Target, a bacterial DUF7710 domain-containing protein: MLVPFREQVLAMHPPDSVWIFVGAKARFPSGVFANVADAEKWIAEHRLTGVLTEYRVGVGAFDQALREGTFEPRDEREKSPEFIGRFSSASQKHYHYEDGARD

Starting binder, a nanobody (VHH): QVQLVESGGGLVQAGGSLRLSCAASGLSFRTRGLGWFRQAPGKEREFVAAINFQDITDYADSVKGRFTISRDNSKNTQYLQMNSLKPEDTAVYYCAASRGPYGGFRREYGYWGQGTQVTVSS

This is the structural model for those sequences.
């Protein structure tokens, strides 16, 4: 068990989740943040348009959705490598931004 | 309040073309996945076309090469260009927008229009 009162011990662990920004029409993420507040400062500073999405550290989005019961594959296509590798879900927390402001 | 309103449906002869439009209010299309579905009488609603927020498109096999999805974010509008229409394309066509972050996932459309009838006569 980690010692919970030590801020420095908690700072040495990865966060439980990260926030990933993908700009409109972008093919790749352009920023990863430990929290929404830091991401939103950056998005506002540069007047960005795109989507900020939460991802759990250490588990893929497909597997997280199965674990939480928010997704259940209906056929073999929805268990394929292509489907799993492209997976995202409305159950992931996410926010839309237009010109630096949350939509 | 979110509203999606389709237009451009109608009666057309086989081999003809139609362009469907869907304008949204209360929701910005710019960062969302968009799509079209259709439902013929007595059938389940089926996927037709989608465009994700990165402008990557996907089509049902039955319409590939004949239908094209597009959008004009400045007008908050998406389109479905339907060419080489066949009687089996007869259906109510629904525009949709995704509830997901990126919009590539056919099962997570949560914003729907009321539909527009397309009838293709032989």
């Amino acid at each position: 068990m980690l010692v919970p009162f030590r801020e420095q011990v908690l700072a040495m662990h990865p966060p439980d989740s990260v926030w990933i920004f993908v700009g409109a029409k972008a093919r790749f993420p352009s920023g990863v943040f430990a929290n929404v507040a830091d991401a939103e400062k950056w998005i506002a500073e540069h007047r960005l348009t795109g989507v900020l999405t939460e991802y759990r550290v250490g588990v893929g989005a497909f597997d997280q959705a199965l674990r939480e019961g928010t997704f259940e594959p209906r056929d073999e296509r929805e268990k394929s490598p292509e489907f799993i590798g492209r997976f995202s879900s409305a159950s992931q927390k996410h926010y839309h931004y237009e010109d630096g402001a949350r939509d | 309040q979110v509203q999606l309103v389709e237009s451009g449906g109608g009666l057309v002869q086989a081999g003809g073309s139609l362009r469907l439009s869907c304008a949204a209010s209360g929701l910005s299309f710019r960062t969302r996945g968009l799509g079209w579905f259709r439902q013929a009488p007595g059938k389940e609603r089926e996927f037709v076309a989608a465009i994700n927020f990165q402008d990557i498109t996907d089509y049902a096999d039955s319409v590939k090469g004949r239908f094209t999805i597009s959008r004009d974010n400045s007008k908050n509008t998406q389109y479905l260009q339907m060419n080489s229409l066949k009687p089996e394309d007869t259906a109510v066509y629904y525009c949709a927008a995704s509830r997901g972050p990126y919009g590539g996932f056919r099962r997570e459309y949560g914003y729907w229009g009321q539909g527009t009838q397309v009838t293709v006569s032989s």

The site spanned the target's strand residues V22, V51, T53, H94 and H96, the neighboring loops, and a patch around F71, R74 and E78. At the start, the binder's CDR1 lay by H96 and E98, CDR2 met the stretch from V22 to A26, and CDR3 reached from H94 past S88 to R74. Residues are numbered sequentially along each chain, not by an antibody scheme.

All structures and binding effects here were computed, and none was observed in an experiment. Each round edited the incumbent, the best design up to then, and was compared with it.

## Round 1: CDR3

With G100F and E108I, the design came out far behind in the prediction. The binder's G100 had only grazed the target, while E108 had hydrogen-bonded to target S89 and the backbone of A90. Isoleucine cannot make such side-chain bonds, and phenylalanine may have crowded the loop, but no reliable pose emerged to test either idea.

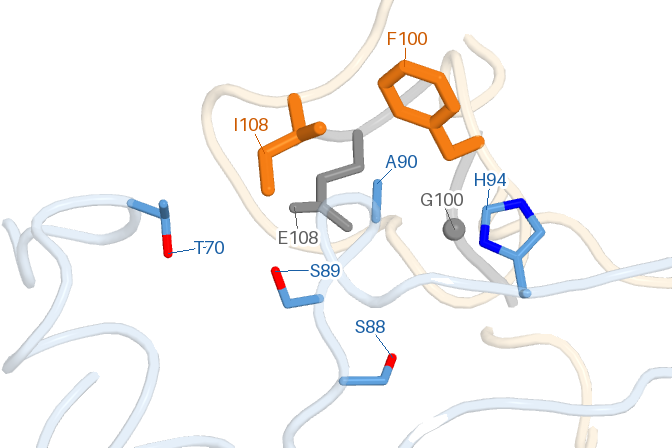
E108I and G100F near target S88, S89, A90 and H94, with old side chains gray, new ones orange and target residues blue. In every panel, a dashed line is a polar contact in that particular model; the discussion ignores those that don't recur across predictions.

## Round 2: CDR1 and CDR3

R30K and P101Q came out behind in the prediction. Lysine preserved the salt bridge to target E98. Glutamine gained a hydrogen bond to target Q92 but gave up proline's contact with T53 and S88, and the binder's R99 lost its backbone bond to target H94. Proline restricts the backbone, so it may have been holding its neighbors in place.

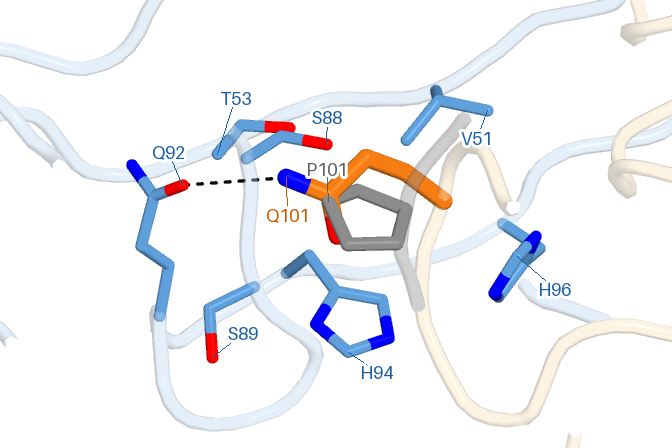
P101Q among target V51, T53, Q92 and H94.

## Round 3: CDR1 and CDR3

The prediction put R30N with G100N far ahead, and this design became the incumbent. N30 surrendered the salt bridge to target E98. N100, however, settled against target S88 and S89 and hydrogen-bonded to both the side chain and backbone of S88. The binder's R32 also gained a salt bridge to target D103. A short amide suits a serine-rich loop, making N100 a plausible source of the gain, though neither edit was tested alone.

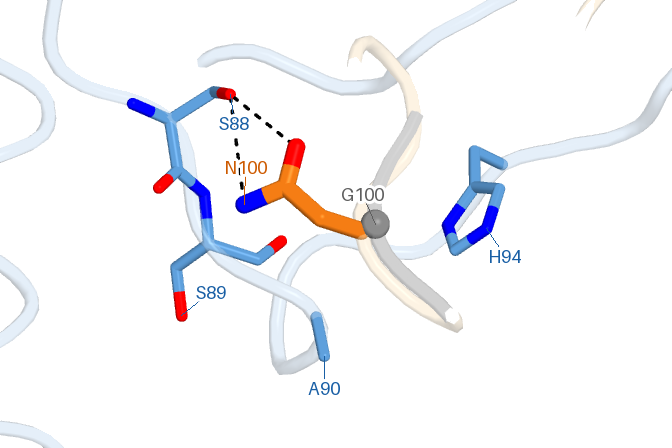
G100N beside target S88, S89, A90 and H94.

## Round 4: CDR2 and CDR3

D55L, P101L and E108A together came out far behind, with no dependable predicted pose. In the incumbent, D55 had formed a salt bridge with target K25, P101 had rested on target T53 and H94, and E108 had bonded to the backbone of target A90. The edits removed both acids and the proline ring at once, so their costs could not be separated.

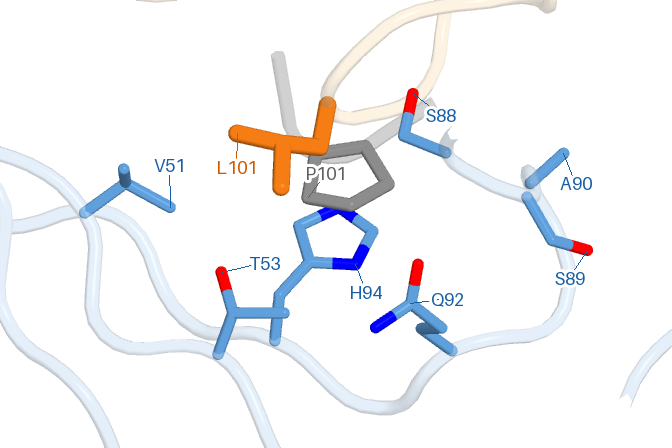
P101L near target V51, T53, S88 and H94.

## Round 5: All three loops

Combining S28T, D55N and P101M left the design far behind in the prediction. Threonine retained the kind of hydroxyl with which S28 had bonded to target E98, but asparagine lacked the charge to pair with target K25, and methionine was far more flexible than proline. The complex could not be modelled with confidence, leaving the new contacts unknown.

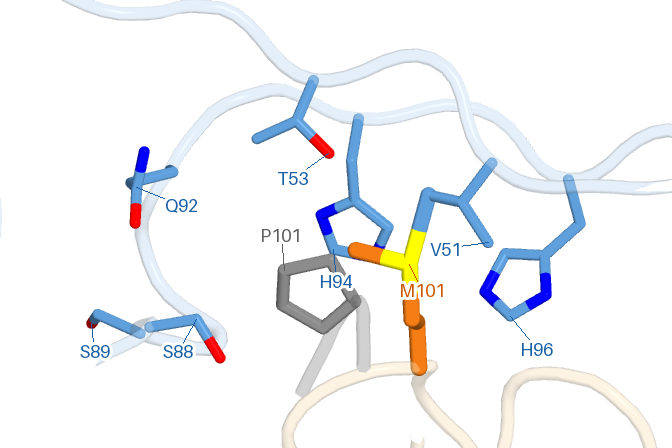
P101M near target V51, T53, H94 and H96.

## Round 6: CDR2 and CDR3

For D55S, P101I and F105Y, the predicted result was far behind the incumbent. S55 lost the salt bridge to target K25, and I101 lay against target V51 instead of T53 and H94. Y105 leaned on target R86 just as phenylalanine had. The binder's N100 also lost its bond to the backbone of target S88, suggesting that CDR3 had shifted.

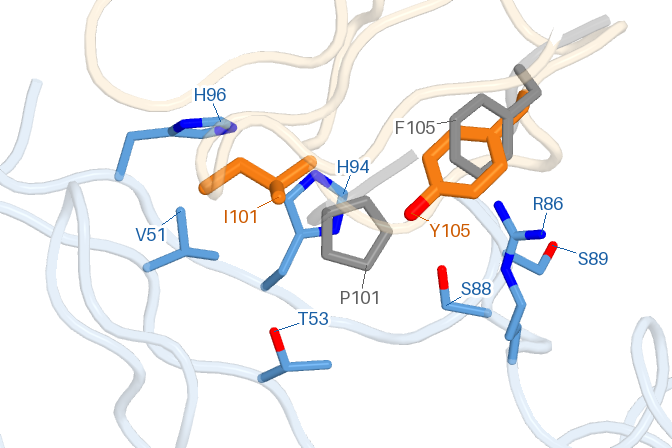
P101I and F105Y with target V51, T53, R86 and H94.

## Round 7: CDR1 and CDR2

R32D and I56L came out far behind in the prediction. R32 had hydrogen-bonded to target H96 and formed a salt bridge with D103, whereas aspartate merely brushed H96. Position 56 stayed at the fringe, near target R86. The likelier cost was therefore at 32, where a short acid could not replace a long, positive side chain.

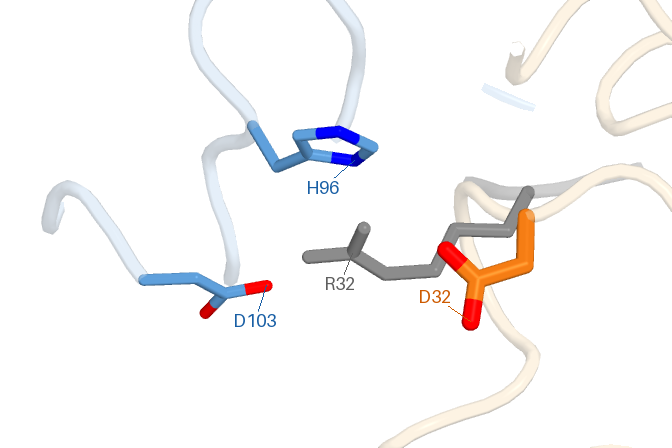
R32D beside target H96 and D103.

## Round 8: CDR3

R99Q, P101M and Y102L put the design far behind in the prediction. Neither Q99 nor M101 kept a stable hold on the target. Y102 had covered target V22, V51, T53 and S88 and hydrogen-bonded to T53, but leucine engaged only S88. The unedited binder residue N100 lost its bonds to target S88 too, so the disruption ran along the loop.

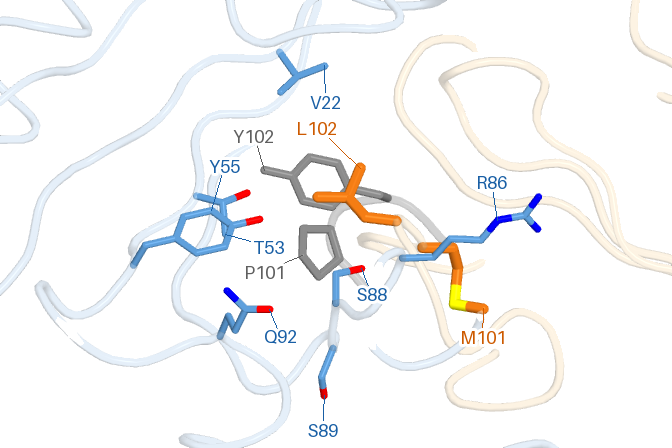
Y102L and P101M near target V22, T53, Y55 and S88.

## Round 9: CDR2 and CDR3

The variant carrying Q54G and R107D came out far behind and had no trustworthy predicted pose. Q54 had bonded to the backbone of target A26. R107 had lain against target F71 and R74, bonded to the backbone of E72 and paired with E78. Removing one side chain and reversing the other's charge could each have mattered.

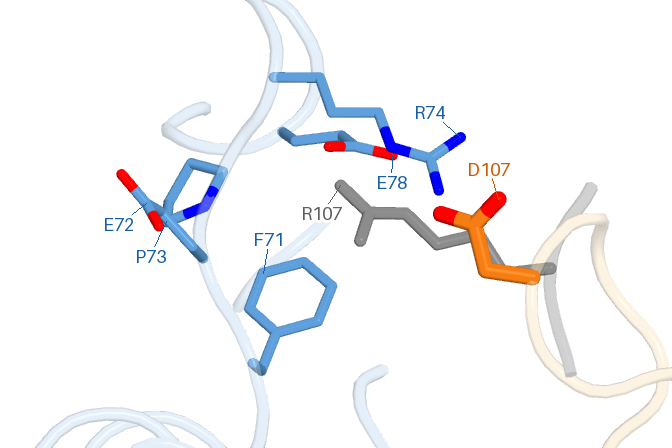
R107D, with the variant laid onto the earlier design's pose, near target F71, E72, R74 and E78.

## Round 10: CDR3

With N100G, Y102F and R106S, the prediction placed the design far behind. Returning to glycine erased the hydrogen bonds to target S88. F102 still touched target V22 and S88 but, lacking a hydroxyl, lost the bond to T53. S106 removed a positive charge near target R77, and any benefit from that was evidently outweighed.

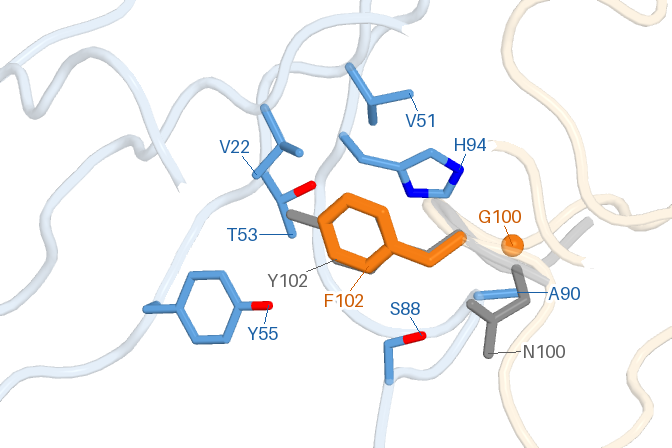
Y102F and N100G with target V22, V51, T53 and S88.

## Round 11: CDR3

Y102Q paired with R107S came out far behind in the prediction. Glutamine touched only target S88, leaving the V22, V51 and T53 surface that the aromatic ring had covered. Serine, much shorter than arginine, made no lasting contact with the target's F71 to E78 patch. The loop thus lost contact in separate places at once.

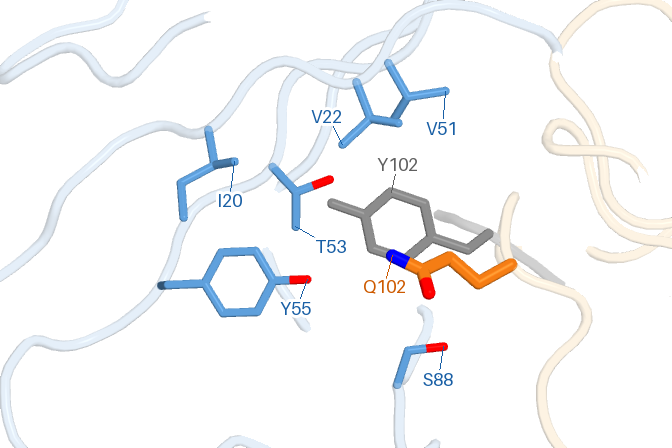
Y102Q near target V22, V51, T53 and S88.

## Round 12: CDR1 and CDR3

S28R, G104L and F105G came out ahead in the prediction and were carried forward. R28 turned serine's hydrogen bond with target E98 into a salt bridge, a natural match for an acidic loop. L104 only skimmed target R86, and G105 gave up phenylalanine's contact with it. The binder's Y102 lost its bond to target T53, so that bond appeared dispensable here. The new salt bridge may explain the gain, but so might a reshaped CDR3.

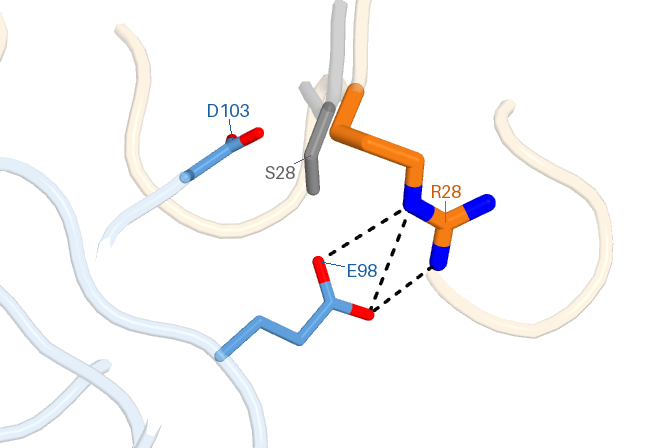
S28R beside target E98 and D103.

## Round 13: CDR1 and CDR2

After R32L and F53Y, the design stood far behind the new incumbent in the prediction. Y53 kept phenylalanine's contacts with target V22, G23, A24 and V51, along with its backbone bond to K25. Leucine lost the hydrogen bond to target H96 and the salt bridge to D103. As in round 7, the contacts pointed toward the missing arginine, although a cost from tyrosine's hydroxyl could not be excluded.

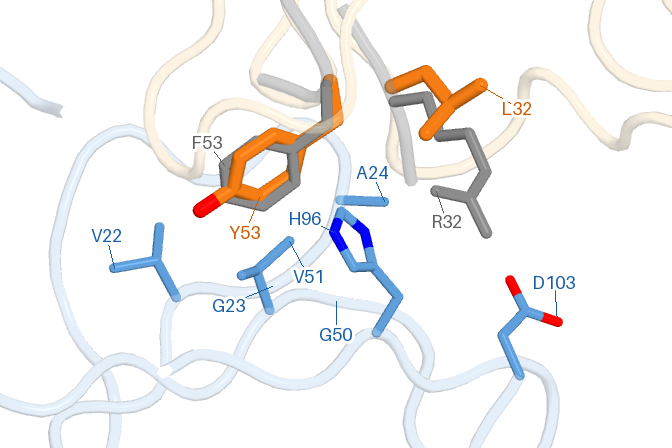
F53Y and R32L with target V22, A24, V51, H96 and D103.

## Round 14: CDR3

The prediction had Y102F with R107E coming out far behind. F102 touched target V22 and S88, as tyrosine had. E107 formed a salt bridge with target R74, but sat near the like-charged E78 and lost arginine's contacts with F71 and E72. Those changes may have contributed, yet the missing tyrosine hydroxyl was not ruled out.

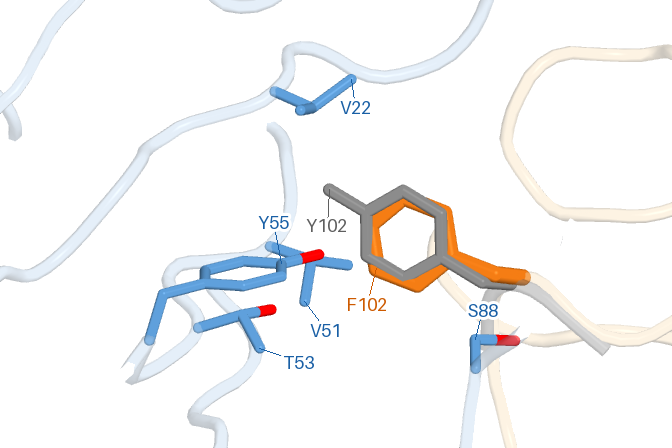
Y102F near target V22, V51, T53 and S88.

## Round 15: CDR1 and CDR2

T31Q and F53Q came out far behind in the prediction. T31 had hydrogen-bonded to target H96 through both backbone and side chain, while the longer glutamine bonded to Y97 and E98 instead. Q53 lost the ring's contact with target V22 through A24 and V51, and hardly reached K25. A flexible, polar side chain was probably a poor match for that largely nonpolar patch.

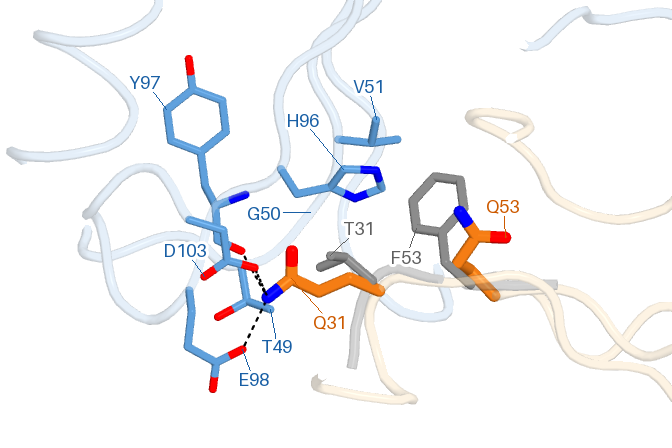
T31Q and F53Q near target G50, V51, H96, Y97 and E98.

## Round 16: CDR1 and CDR3

With T31I, R106S and R107Y, the design came out behind in the prediction. Isoleucine kept the backbone bond to target H96 but had no hydroxyl for the side-chain bond, and the binder's R32 lost its salt bridge to target D103. S106 bonded to target R74, while Y107 moved to target F83, F87 and S88. These new contacts apparently did not repay the losses.

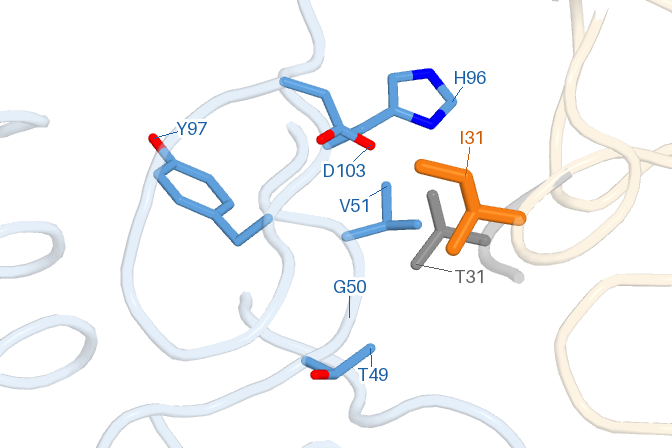
T31I near target G50, V51, H96 and D103.

## Round 17: CDR2 and CDR3

D58N and R106K came out ahead in the prediction, giving a new incumbent. Position 58 had no persistent target contact before or after. R106 had sat close to target R77, and lysine no longer did. Less repulsion between positive charges is a possible reason, but no new contact accounted for the gain.

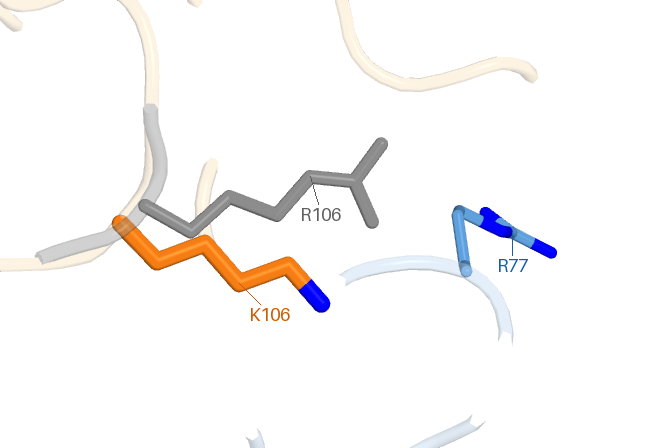
R106K and target R77.

## Round 18: CDR1 and CDR2

T31Y together with F53I finished far behind in the prediction. Tyrosine spread over target H96, Y97, E98 and D103 but lost threonine's bonds to H96, and the binder's R32 again lost its salt bridge. I53 kept target V51 and the backbone bond to K25 but no longer covered V22 through A24. A broader footprint at 31 did not rescue the pair.

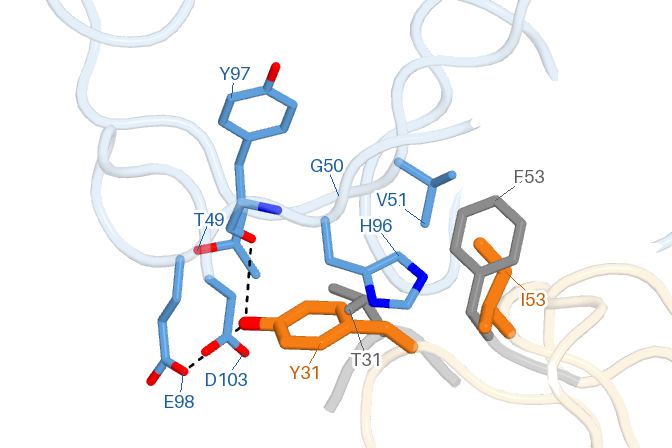
T31Y and F53I near target V51, H96, Y97, E98 and D103.

## Round 19: CDR2 and CDR3

D55S and R107D came out about level in the prediction, and the incumbent stayed. D55 had by then been touching target K25 without a salt bridge, so serine had little to lose. D107 gave up target F71 and E72 and sat near the like-charged E78, but paired with R74. This mixed-charge patch could apparently accept either charge, which cautions against blaming charge reversal alone for rounds 9 and 14.

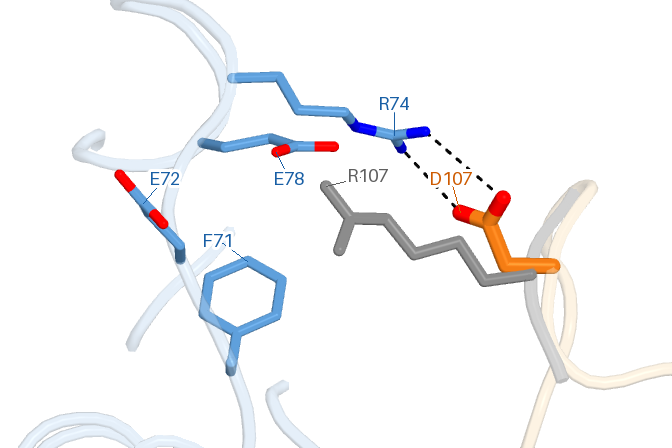
R107D among target F71, E72, R74 and E78.

## What the target wants

The best design was the one from round 17, carrying S28R, R30N, D58N, G100N, G104L, F105G and R106K. It came out far ahead of the start in the prediction, with a confidently modelled interface.

Final sequence: QVQLVESGGGLVQAGGSLRLSCAASGLRFNTRGLGWFRQAPGKEREFVAAINFQDITNYADSVKGRFTISRDNSKNTQYLQMNSLKPEDTAVYYCAASRNPYGLGKREYGYWGQGTQVTVSS

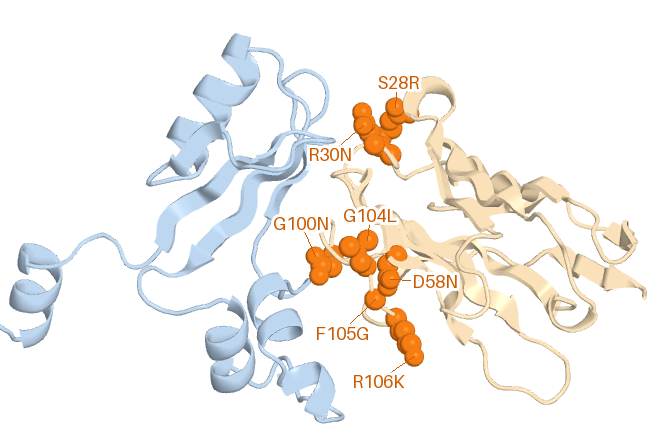
The whole final complex, with the target pale blue, the binder pale orange and side chains that differ from the start as orange spheres.

Because edits always came in groups, each preference below is an inference. In CDR1, the predictions favor arginines at 28 and 32 facing target E98 and D103, with a small, hydroxyl-bearing threonine at 31 bonded to target H96. Asparagine at 30 can bond to target E98 without a charge. In CDR2, they favor phenylalanine at 53 over target V22 through A24 and V51, and glutamine at 54 against the backbone of target A26 and R27.

In CDR3, they favor asparagine at 100 for target S88, proline at 101 by target H94, tyrosine at 102 and glutamate at 108 by target A90. Arginine fits the charged patch at 107, though aspartate was tolerated alongside D55S.

The predictions argue against larger residues at 31, removing the charge at 32, nonaromatic residues at 53 or 102, and replacing P101. A positive charge held close to target R77 may also be worth avoiding.